User: What surface does this nanobody cover on its target, the NADP-binding domain of a 6-phosphogluconate dehydrogenase from a Gammaproteobacteria bacterium?

Target: MSTVAFIGLGIMGEPMARNLLKGGHIVRAFDVRTSAMEAISSKGAVLATSPANAAVDAEFIFTMLPSGKEVNQAVFGENGFAQSMTENSLFIDTSTILPADTDEISAKLAAKGLKMMDAPVGRLAQNAIEGTLLFMVGGLESDLENVRPLLNLLGDEIVHCGAVGMGAR

Starting nanobody: QVQLQESGGGLVQAGGSLRLSCAASGSLSNAINAGWYRQAPGKQREFVAISDNQNSFYAGSVKGRFTISRDNAKNTVYLQMNSLEPEDTAVYYCNVYYSTRFYWGQGTQVTVSA

Here is the predicted structure of the unmutated complex.
């Protein structure tokens, strides 16, 4: 059982968060949309008031957001979760964003001694529901092994593409 | 162990107001967040409001009518409920989240008559 922050509860993110809940994990969920928050609350998520609040004491922090702008805002914006991360936290970005955005976010986190992985998903919303996504992962092999039990709840194929940013490429 | 005790529920006419209180046996300043949920007869428990020390978030059906607040010195969470409607009738539960533990109160009944 892990404590997981999950930011972004759209068509892909909501079923991913639900699969983590079904796996017996604590999920602290945040989305700016009230309806998304209400929906995931009915499935047993612990609601958060902001990305920073979601990430307090979280071992893993997932994002599933529409673009690099939203990811950057969730990480570094007002009430962004970087301020709540520790050296023991791992940020996993499952969003599909430009590699340059991943590189910028990764460099900023590294300057603060903080870790991330990129894990953009393949396949469709039905696969998110079924837990059969494809993950293309960039990050340290040791970090991948730590998060692999969670990724196995979300998908059935994990490809380690290299260092941080290599999944987005 | 943290114990939570709600109070302030009761019977009120539509359009009226109530203020719920939730006394916590543990320090609220150490809580990650606190919140209120409700459960009407025959329905699932639903989210009403949550807050941390800086921000609050509300369910759409209560936004603008309900206000969550807390007094960390008194270890108490409040829910000010204004412009009450019969659809607000439910048992209201306070909750607090500490580290990895989620604590619930026993609930207080709110009944809004037409």
């Amino acid at each position: 059982m892990s404590t997981v922050a999950f930011i972004g509860l759209g068509i892909m993110g909501e079923p991913m968060a639900r699969n983590l809940l079904k796996g017996g994990h604590i999920v602290r969920a945040f989305d700016v949309r009230t309806s998304a928050m209400e929906a995931i609350s009915s499935k047993g998520a612990v609601l958060a008031t902001s990305p920073a609040n979601a990430a307090v004491d979280a071992e893993f922090i997932f994002t599933m957001l529409p673009s690099g702008k939203e990811v950057n805002q969730a990480v570094f914006g007002e009430n962004g979760f970087a301020q709540s991360m520790t050296e023991n936290s791992l940020f996993i970005d499952t969003s599909t964003i430009l590699p340059a955005d991943t590189d910028e976010i990764s460099a900023k986190l590294a300057a603060k001694g903080l870790k991330m992985m990129d894990a953009p998903v393949g396949r469709l919303a039905q696969n998110a529901i079924e837990g059969t996504l494809l993950f293309m992962v960039g990050g340290l092999e040791s970090d991948l092994e730590n998060v692999r039990p969670l990724l196995n709840l979300l998908g059935d194929e994990i490809v380690h593409c290299g260092a941080v940013g290599m999944g987005a490429r | 162990q943290v114990q939570l005790q709600e109070s302030g529920g009761g019977l009120v006419q539509a359009g009226g107001s109530l203020r719920l209180s939730c006394a916590a046996s543990g320090s609220l300043s150490n809580a990650i967040n606190a919140g209120w949920y409700r459960q009407a007869p025959g329905k699932q428990r639903e989210f009403v409001a949550i807050s941390d020390n800086q921000n609050s978030f509300y369910a759409g059906s209560v936004k603008g009518r309900f206000t969550i607040s807390r007094d960390n010195a008194k270890n108490t969470v409040y829910l000010q409920m204004n412009s009450l409607e019969p659809e607000d009738t439910a048992v209201y539960y306070c909750n607090v989240y500490y580290s990895t533990r989620f604590y619930w109160g026993q609930g207080t009944q709110v009944t809004v008559s037409a």

Reply: It covers a patch of helices, strands and loops, centred on the target's loop from Val46 to Thr49. Target Thr34, Met37 and Glu38 form a helical flank, with Arg28, Asn53 and Val56 also in contact. Numbering is sequential along each chain, not an antibody scheme. All structures and outcomes here are computed, not measured.

User: Each step modifies the parent, the best nanobody so far. Would Asn53 to Ser, Gln54 to Thr, Phe57 to Leu and Tyr97 to Phe improve it?

Reply: Probably not; predicted binding is worse, so the parent stays. In CDR2, Leu57 rests on target Thr49, whereas Phe57 lies against Thr34 and Met37. Phe97 in CDR3 keeps tyrosine's contacts, and neither Ser53 nor Thr54 holds the target steadily. No single replacement can be blamed.

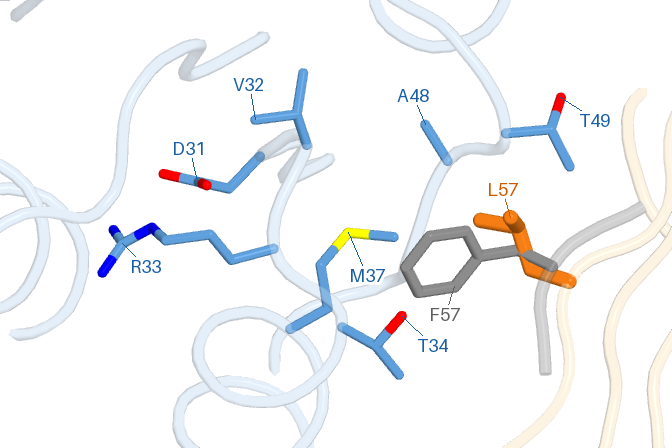
Phe57 to Leu near target Thr34, Met37 and Thr49, with the old side chain gray, the new one orange and target residues blue. Each close-up shows one of several predicted models, with close polar atoms joined by dashes; some don't hold up in repeat predictions, and the text doesn't count them.

User: What would you expect from Asn33 to Thr, Asp52 to Thr and Tyr97 to Asp?

Reply: Expect much weaker binding, with no reliable placement on the target. In the parent, Asn33 in CDR1 hydrogen-bonds to target Leu47's backbone, Asp52 in CDR2 bonds to target Thr49 and Asn53, and Tyr97 lies against target Arg28 and Val46. Threonine may not reproduce those bonds, and aspartate lacks the ring's broad surface.

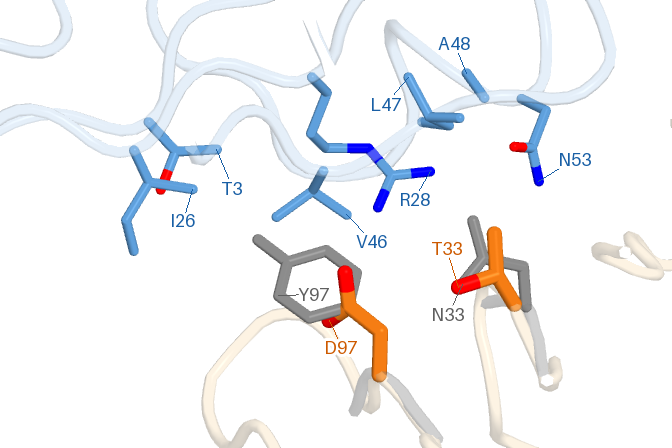
Tyr97 to Asp and Asn33 to Thr, overlaid on the parent's pose near target Arg28, Val46 and Leu47.

User: Should Asn55 to Leu go into affinity maturation?

Reply: Yes; it is predicted to boost binding and joins the parent. This CDR2 position grazes target Thr49 and Asn79, and leucine also brushes Ser50. Such light contacts explain little, though a nonpolar side chain may cost less to shield from water at this edge.

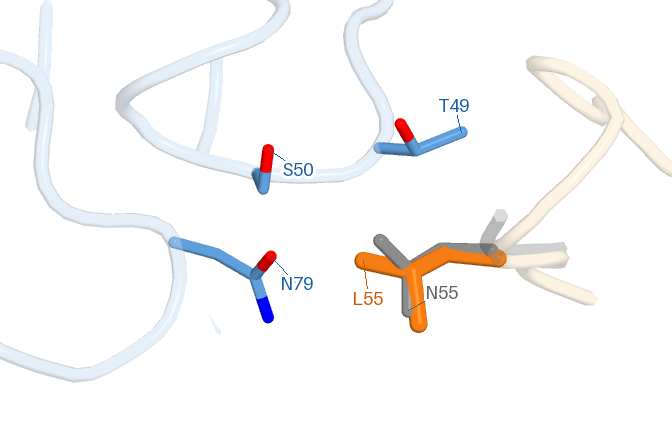
Asn55 to Leu beside target Thr49, Ser50 and Asn79.

User: Do Ile32 to Gly, Phe57 to Trp, Ala59 to Val and Ser99 to Tyr strengthen binding?

Reply: No, predicted binding weakens sharply, and the pose becomes uncertain. Glycine removes the CDR1 side chain resting on target Val56, while tyrosine replaces a CDR3 serine hydrogen-bonded to target Asp57. Trp57 and Val59 add bulk by the target's helical flank and might crowd it.

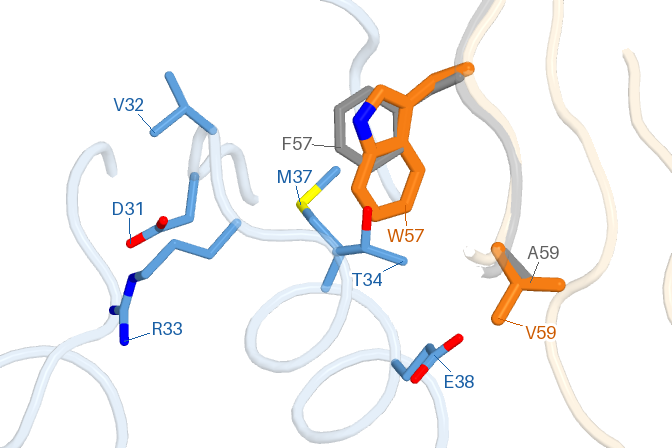
Phe57 to Trp and Ala59 to Val, overlaid on the parent's pose near target Thr34, Met37 and Glu38.

User: Would Asp52 to Glu, Leu55 to Lys and Ser99 to Thr make a better binder?

Reply: Probably not; the prediction is far worse, with no settled binding mode. Glutamate keeps Asp52's charge but may overshoot its partner, target Thr49. Lysine adds charge at the interface edge, and threonine's methyl could disturb the bond to target Asp57.

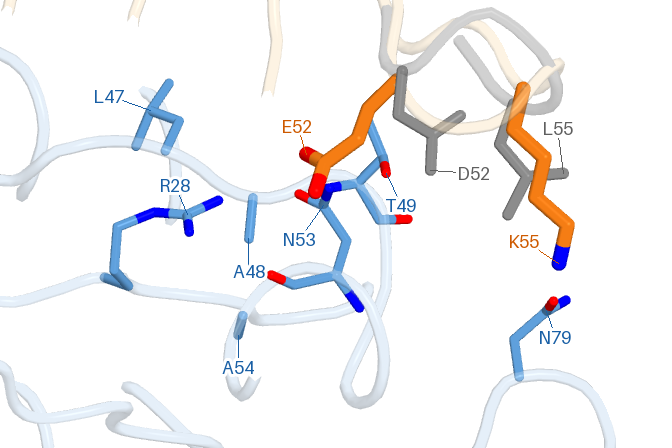
Asp52 to Glu and Leu55 to Lys, overlaid on the parent's pose near target Thr49, Asn53 and Asn79.

User: What should I expect from Ile50 to Val, Leu55 to Phe, Phe57 to Gln and Thr100 to Arg?

Reply: Expect far weaker binding and no trustworthy pose. Ile50 in CDR2 sits against target Leu47, Ala48 and Thr49, where shorter valine could leave a gap. Glutamine removes the ring touching target Val32, Thr34 and Met37. Positions 55 and 100, both lightly engaged, gain bulk.

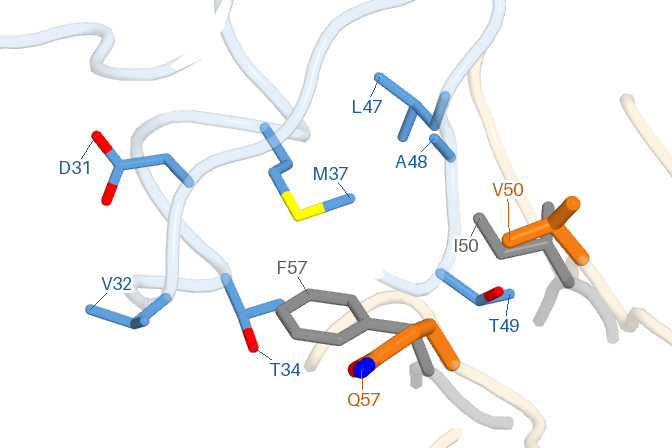
Phe57 to Gln and Ile50 to Val near target Met37, Leu47 and Thr49.

User: Are Ile32 to Phe, Ile50 to Met, Phe57 to Met and Tyr58 to Phe worth carrying forward?

Reply: No; they seem to undermine predicted binding badly, leaving the placement unresolved. All the new residues are hydrophobic, so shape may matter more than greasiness, particularly where the isoleucines meet target Val56 and Leu47. Tyr58 only skims target Thr34 in the parent.

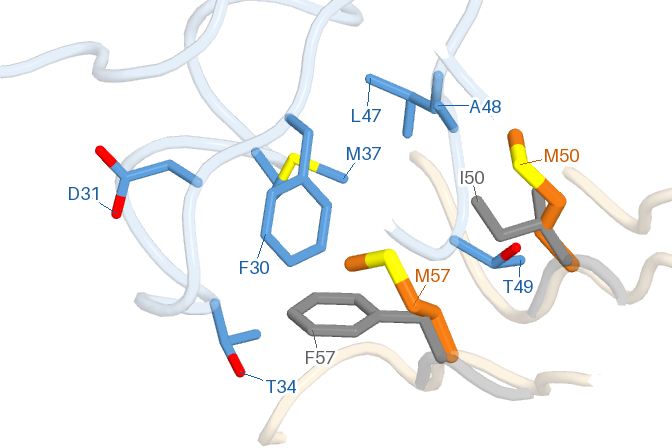
Phe57 to Met and Ile50 to Met, overlaid on the parent's pose near target Met37, Leu47 and Thr49.

User: Does combining Asn30 to Arg, Asn33 to Arg, Gln54 to Arg and Leu55 to Asn tighten binding?

Reply: No, computed binding falls steeply, without a dependable pose. Asn33, which in this parent bonds to target Asn53, becomes a long cation near target Arg28, possibly causing repulsion. Asn55 undoes the earlier gain. The parent's positions 30 and 54 make no lasting contact.

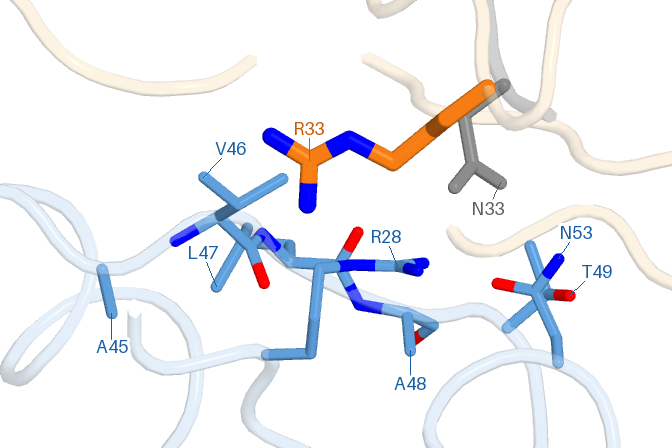
Asn33 to Arg, overlaid on the parent's pose near target Arg28, Leu47 and Asn53.

User: Would Leu55 to Tyr, Ser99 to Leu and Phe102 to Ile help?

Reply: Probably not; modelled binding looks far worse. Leu99 cannot make serine's hydrogen bond to target Asp57, Tyr55 no longer brushes target Ser50, and Tyr97 loses target Val46. New contacts apparently fail to compensate: Ile102 adds target Ile26, Thr100 meets target Asp57, and framework Phe47 forms a backbone hydrogen bond with target Ser41.

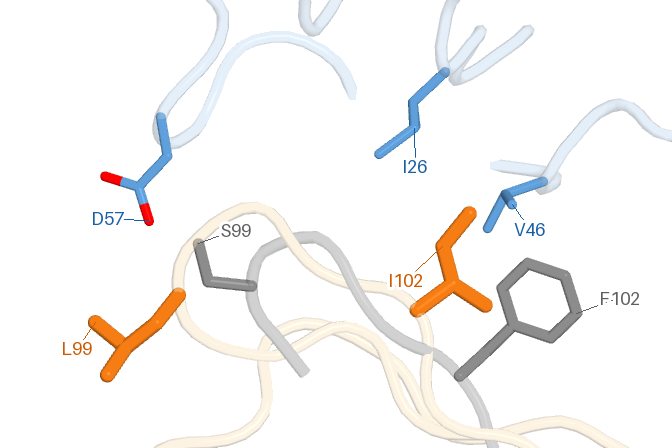
Phe102 to Ile and Ser99 to Leu near target Ile26, Val46 and Asp57.

User: What would you expect from Tyr97 to Phe alone?

Reply: Expect much weaker binding. Both rings lie against target Arg28 and Val46, so the contacts do not explain the drop. Only the hydroxyl differs, suggesting that it matters, perhaps by suiting the polar surroundings of the target's arginine.

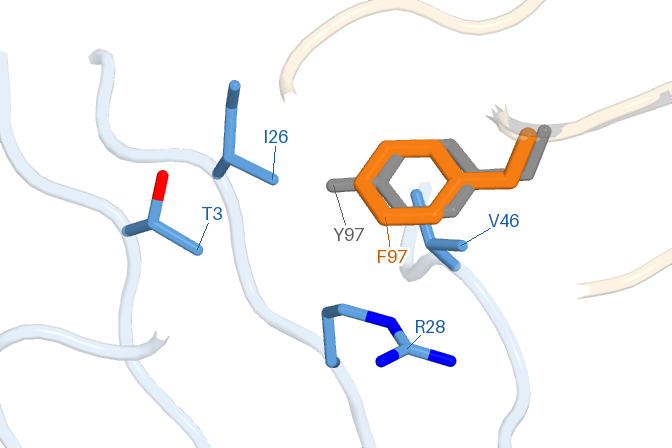
Tyr97 to Phe beside target Arg28 and Val46.

User: Should Leu28 to Ile, Phe57 to Leu and Phe102 to Gln go forward?

Reply: Yes; predicted binding improves, making this the parent. Leu57 trades target Val32, Thr34 and Met37 for Thr49, whose methyl group suits an aliphatic partner. Gln102 retains target Val46, so that contact needs no ring, and Ile28 has no stable contact. Leu57 also appears in the weaker first step, so the credit belongs to the combination.

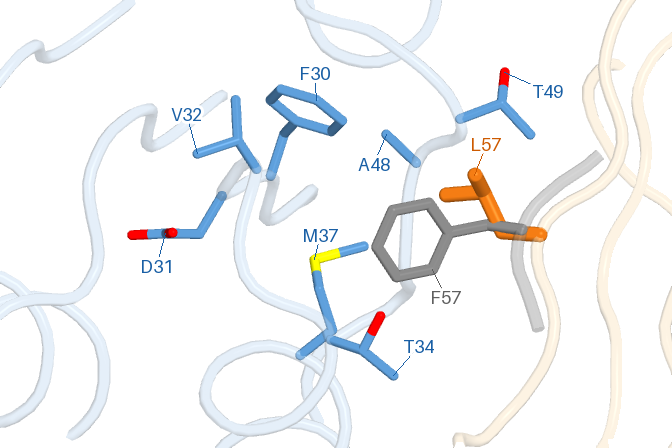
Phe57 to Leu among target Val32, Thr34, Met37 and Thr49.

User: Do Ile50 to Leu, Leu57 to Phe, Tyr58 to Arg and Ala59 to Pro bring stronger binding?

Reply: No, binding is predicted to weaken greatly. Leu50 keeps target Leu47 but loses Ala48 and Thr49, suggesting that isoleucine's branching fits better. Phe57 also leaves Thr49 for the helical flank, where Arg58 and Pro59 make only glancing contact. Framework Phe47 gains target Met37, but Gly60 loses its backbone hydrogen bond to target Glu38, perhaps because proline constrains the chain.

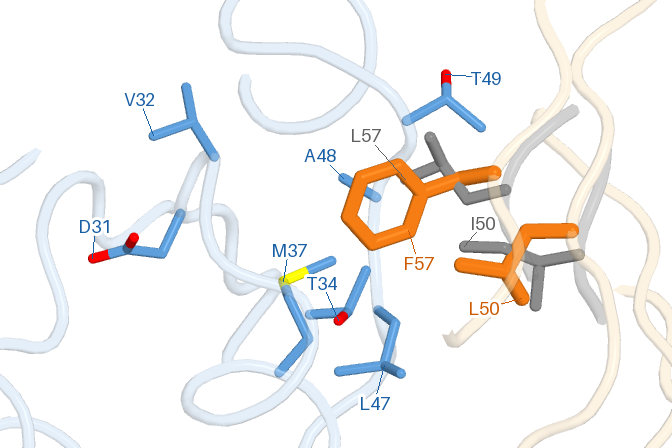
Ile50 to Leu and Leu57 to Phe near target Met37, Leu47 and Thr49.

User: Would Ile32 to Trp, Asp52 to Thr and Gln102 to Leu improve the binder?

Reply: Probably not; the prediction is much worse and the docking unclear. Tryptophan may be too large beside target Val56, and threonine removes the carboxylate at target Thr49. Leu102 seems chemically compatible with target Val46, but its own effect is hidden.

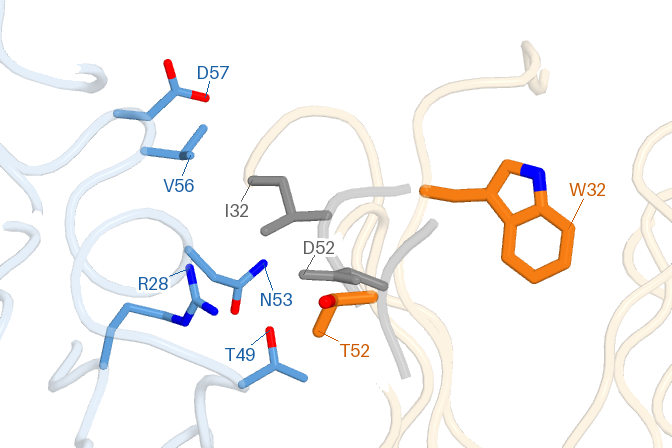
Ile32 to Trp and Asp52 to Thr, overlaid on the parent's pose near target Thr49, Asn53 and Val56.

User: What do you expect from Asn30 to Arg, Ala34 to Val, Ser51 to Gly and Gln54 to Arg?

Reply: Expect stronger binding; this becomes the parent. Gln54 only grazes target Asn79, whereas the longer Arg54 hydrogen-bonds to it. Gly51 skims target Thr49 as serine does, and Arg30 and Val34 have no steady partner. The new bond is a plausible contributor, though untested alone. Both arginines also appear in the eighth step, so that loss may stem from their companions.

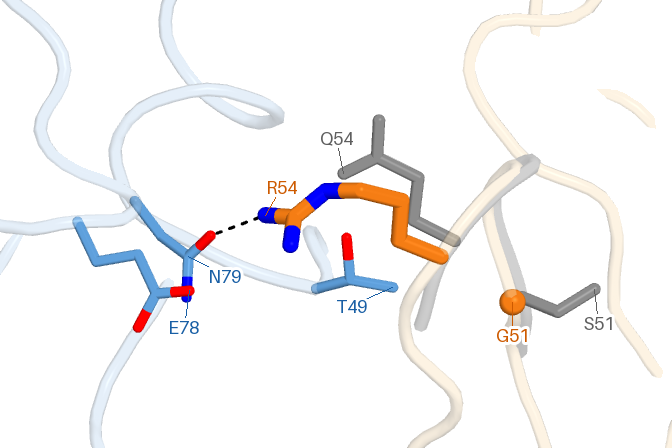
Gln54 to Arg and Ser51 to Gly near target Thr49, Glu78 and Asn79.

User: Do Asn33 to Leu, Gly51 to Trp, Leu55 to Phe and Tyr97 to Pro belong in affinity maturation?

Reply: No; predicted binding suffers severely, and no convincing pose emerges. Leucine's side chain cannot hydrogen-bond to target Leu47's backbone, and proline removes the ring over target Arg28 and Val46. Trp51 and Phe55 might crowd target Thr49.

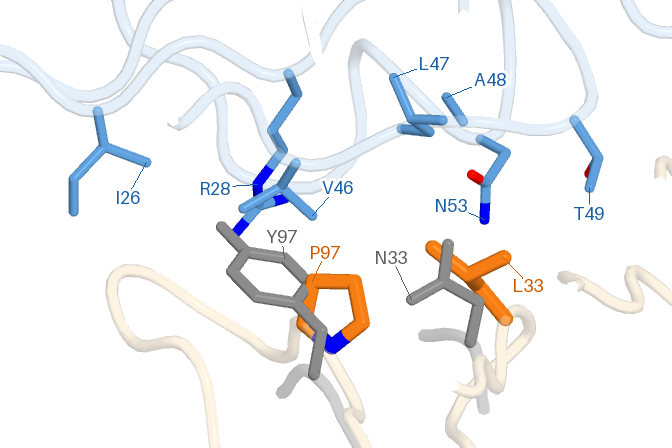
Asn33 to Leu and Tyr97 to Pro near target Arg28, Val46 and Leu47.

User: Does binding strengthen with Leu55 to Gly, Leu57 to Glu and Tyr97 to Lys?

Reply: No, it is predicted to weaken drastically, leaving the orientation in doubt. Glycine and glutamate strip nonpolar surface from around target Thr49, while lysine could be repelled by target Arg28.

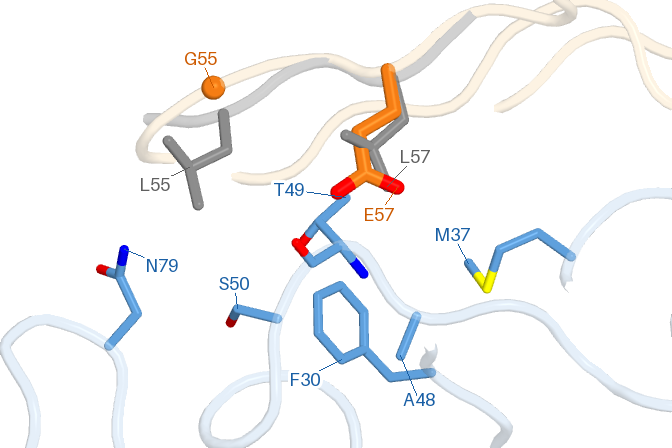
Leu57 to Glu and Leu55 to Gly, overlaid on the parent's pose near target Thr49, Ser50 and Asn79.

User: Would Ile32 to Gln, Arg54 to Ser and Tyr97 to Gln be an improvement?

Reply: Probably not; computed binding looks worse. Gln32 keeps target Val56 but loses the backbone hydrogen bond to target Asn53. Ser54 no longer holds target Asn79, and Gln97 retains target Val46 without Arg28. Ser99 gains hydrogen bonds to target Arg28 and Asp57, apparently too little in return.

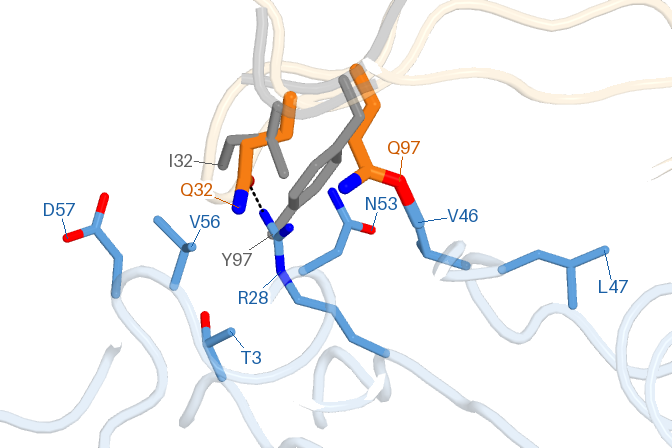
Ile32 to Gln and Tyr97 to Gln near target Arg28, Val46, Asn53 and Val56.

User: What would you expect from Ile32 to Met, Asn33 to Asp, Tyr58 to Ile and Ala59 to Ser?

Reply: Expect far weaker binding. Asp33 gains a salt bridge with target Arg28 and a hydrogen bond to target Asn53, but its carboxylate gives up the bond to target Leu47's backbone. Met32 keeps target Val56 while losing the backbone bond to Asn53. Ile58 still skims target Thr34, and Ser59 settles against target Glu38. The exposed salt bridge may be worth less than the lost bonds.

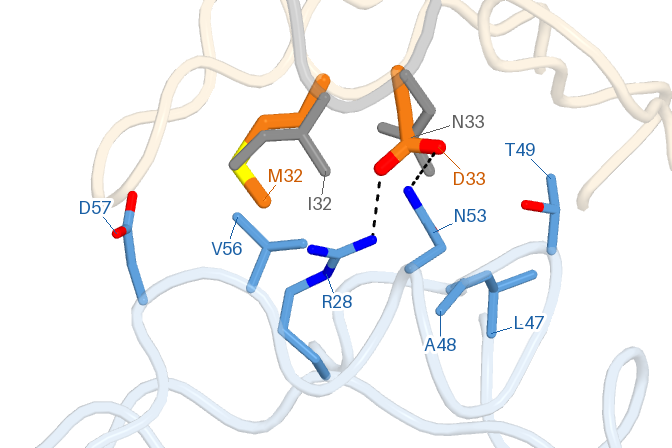
Asn33 to Asp and Ile32 to Met near target Arg28, Leu47, Asn53 and Val56.

User: Which design is best overall, and what does this target want?

Reply: The fourteenth step's design, predicted to bind far better than the start, with a confidently modelled interface. It carries Ile28, Arg30, Val34, Gly51, Arg54, Leu55, Leu57 and Gln102.

Final nanobody: QVQLQESGGGLVQAGGSLRLSCAASGSISRAINVGWYRQAPGKQREFVAIGDNRLSLYAGSVKGRFTISRDNAKNTVYLQMNSLEPEDTAVYYCNVYYSTRQYWGQGTQVTVSA

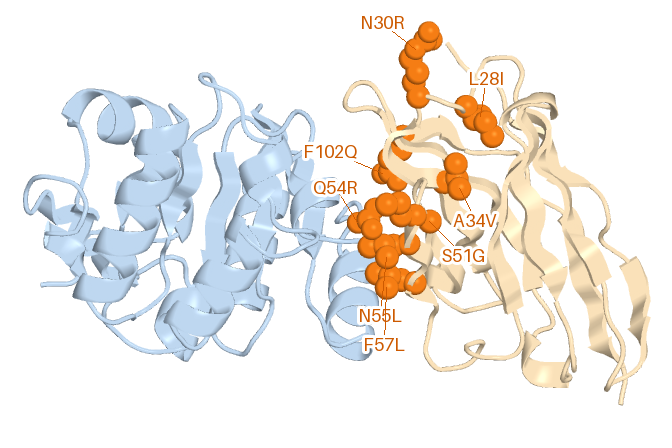
The whole final complex, with the target pale blue, the binder pale orange and side chains that differ from the start as orange spheres.

The predictions favor aliphatic side chains around the target's central loop: Ile50 across Leu47 to Thr49, Leu57 on Thr49, and Leu55 at the edge. They also favor Ile32 on target Val56, and Tyr97, hydroxyl included, over target Arg28 and Val46, where Gln102 also rests.

The preferred polar contacts are Asn33 to target Leu47's backbone, Asp52 to target Thr49, Arg54 to target Asn79, and the backbones of Ile32 and Gly60 to target Asn53 and Glu38. Framework Phe47 spans target Glu38 and Leu47.

The predictions argue against reshaping Ile32 or Ile50, swapping Asn33, Asp52, Tyr97 or Ser99, or placing positive charge beside target Arg28. Only the preferences for Leu55 and Tyr97 rest on single replacements; the rest are inferred from combinations.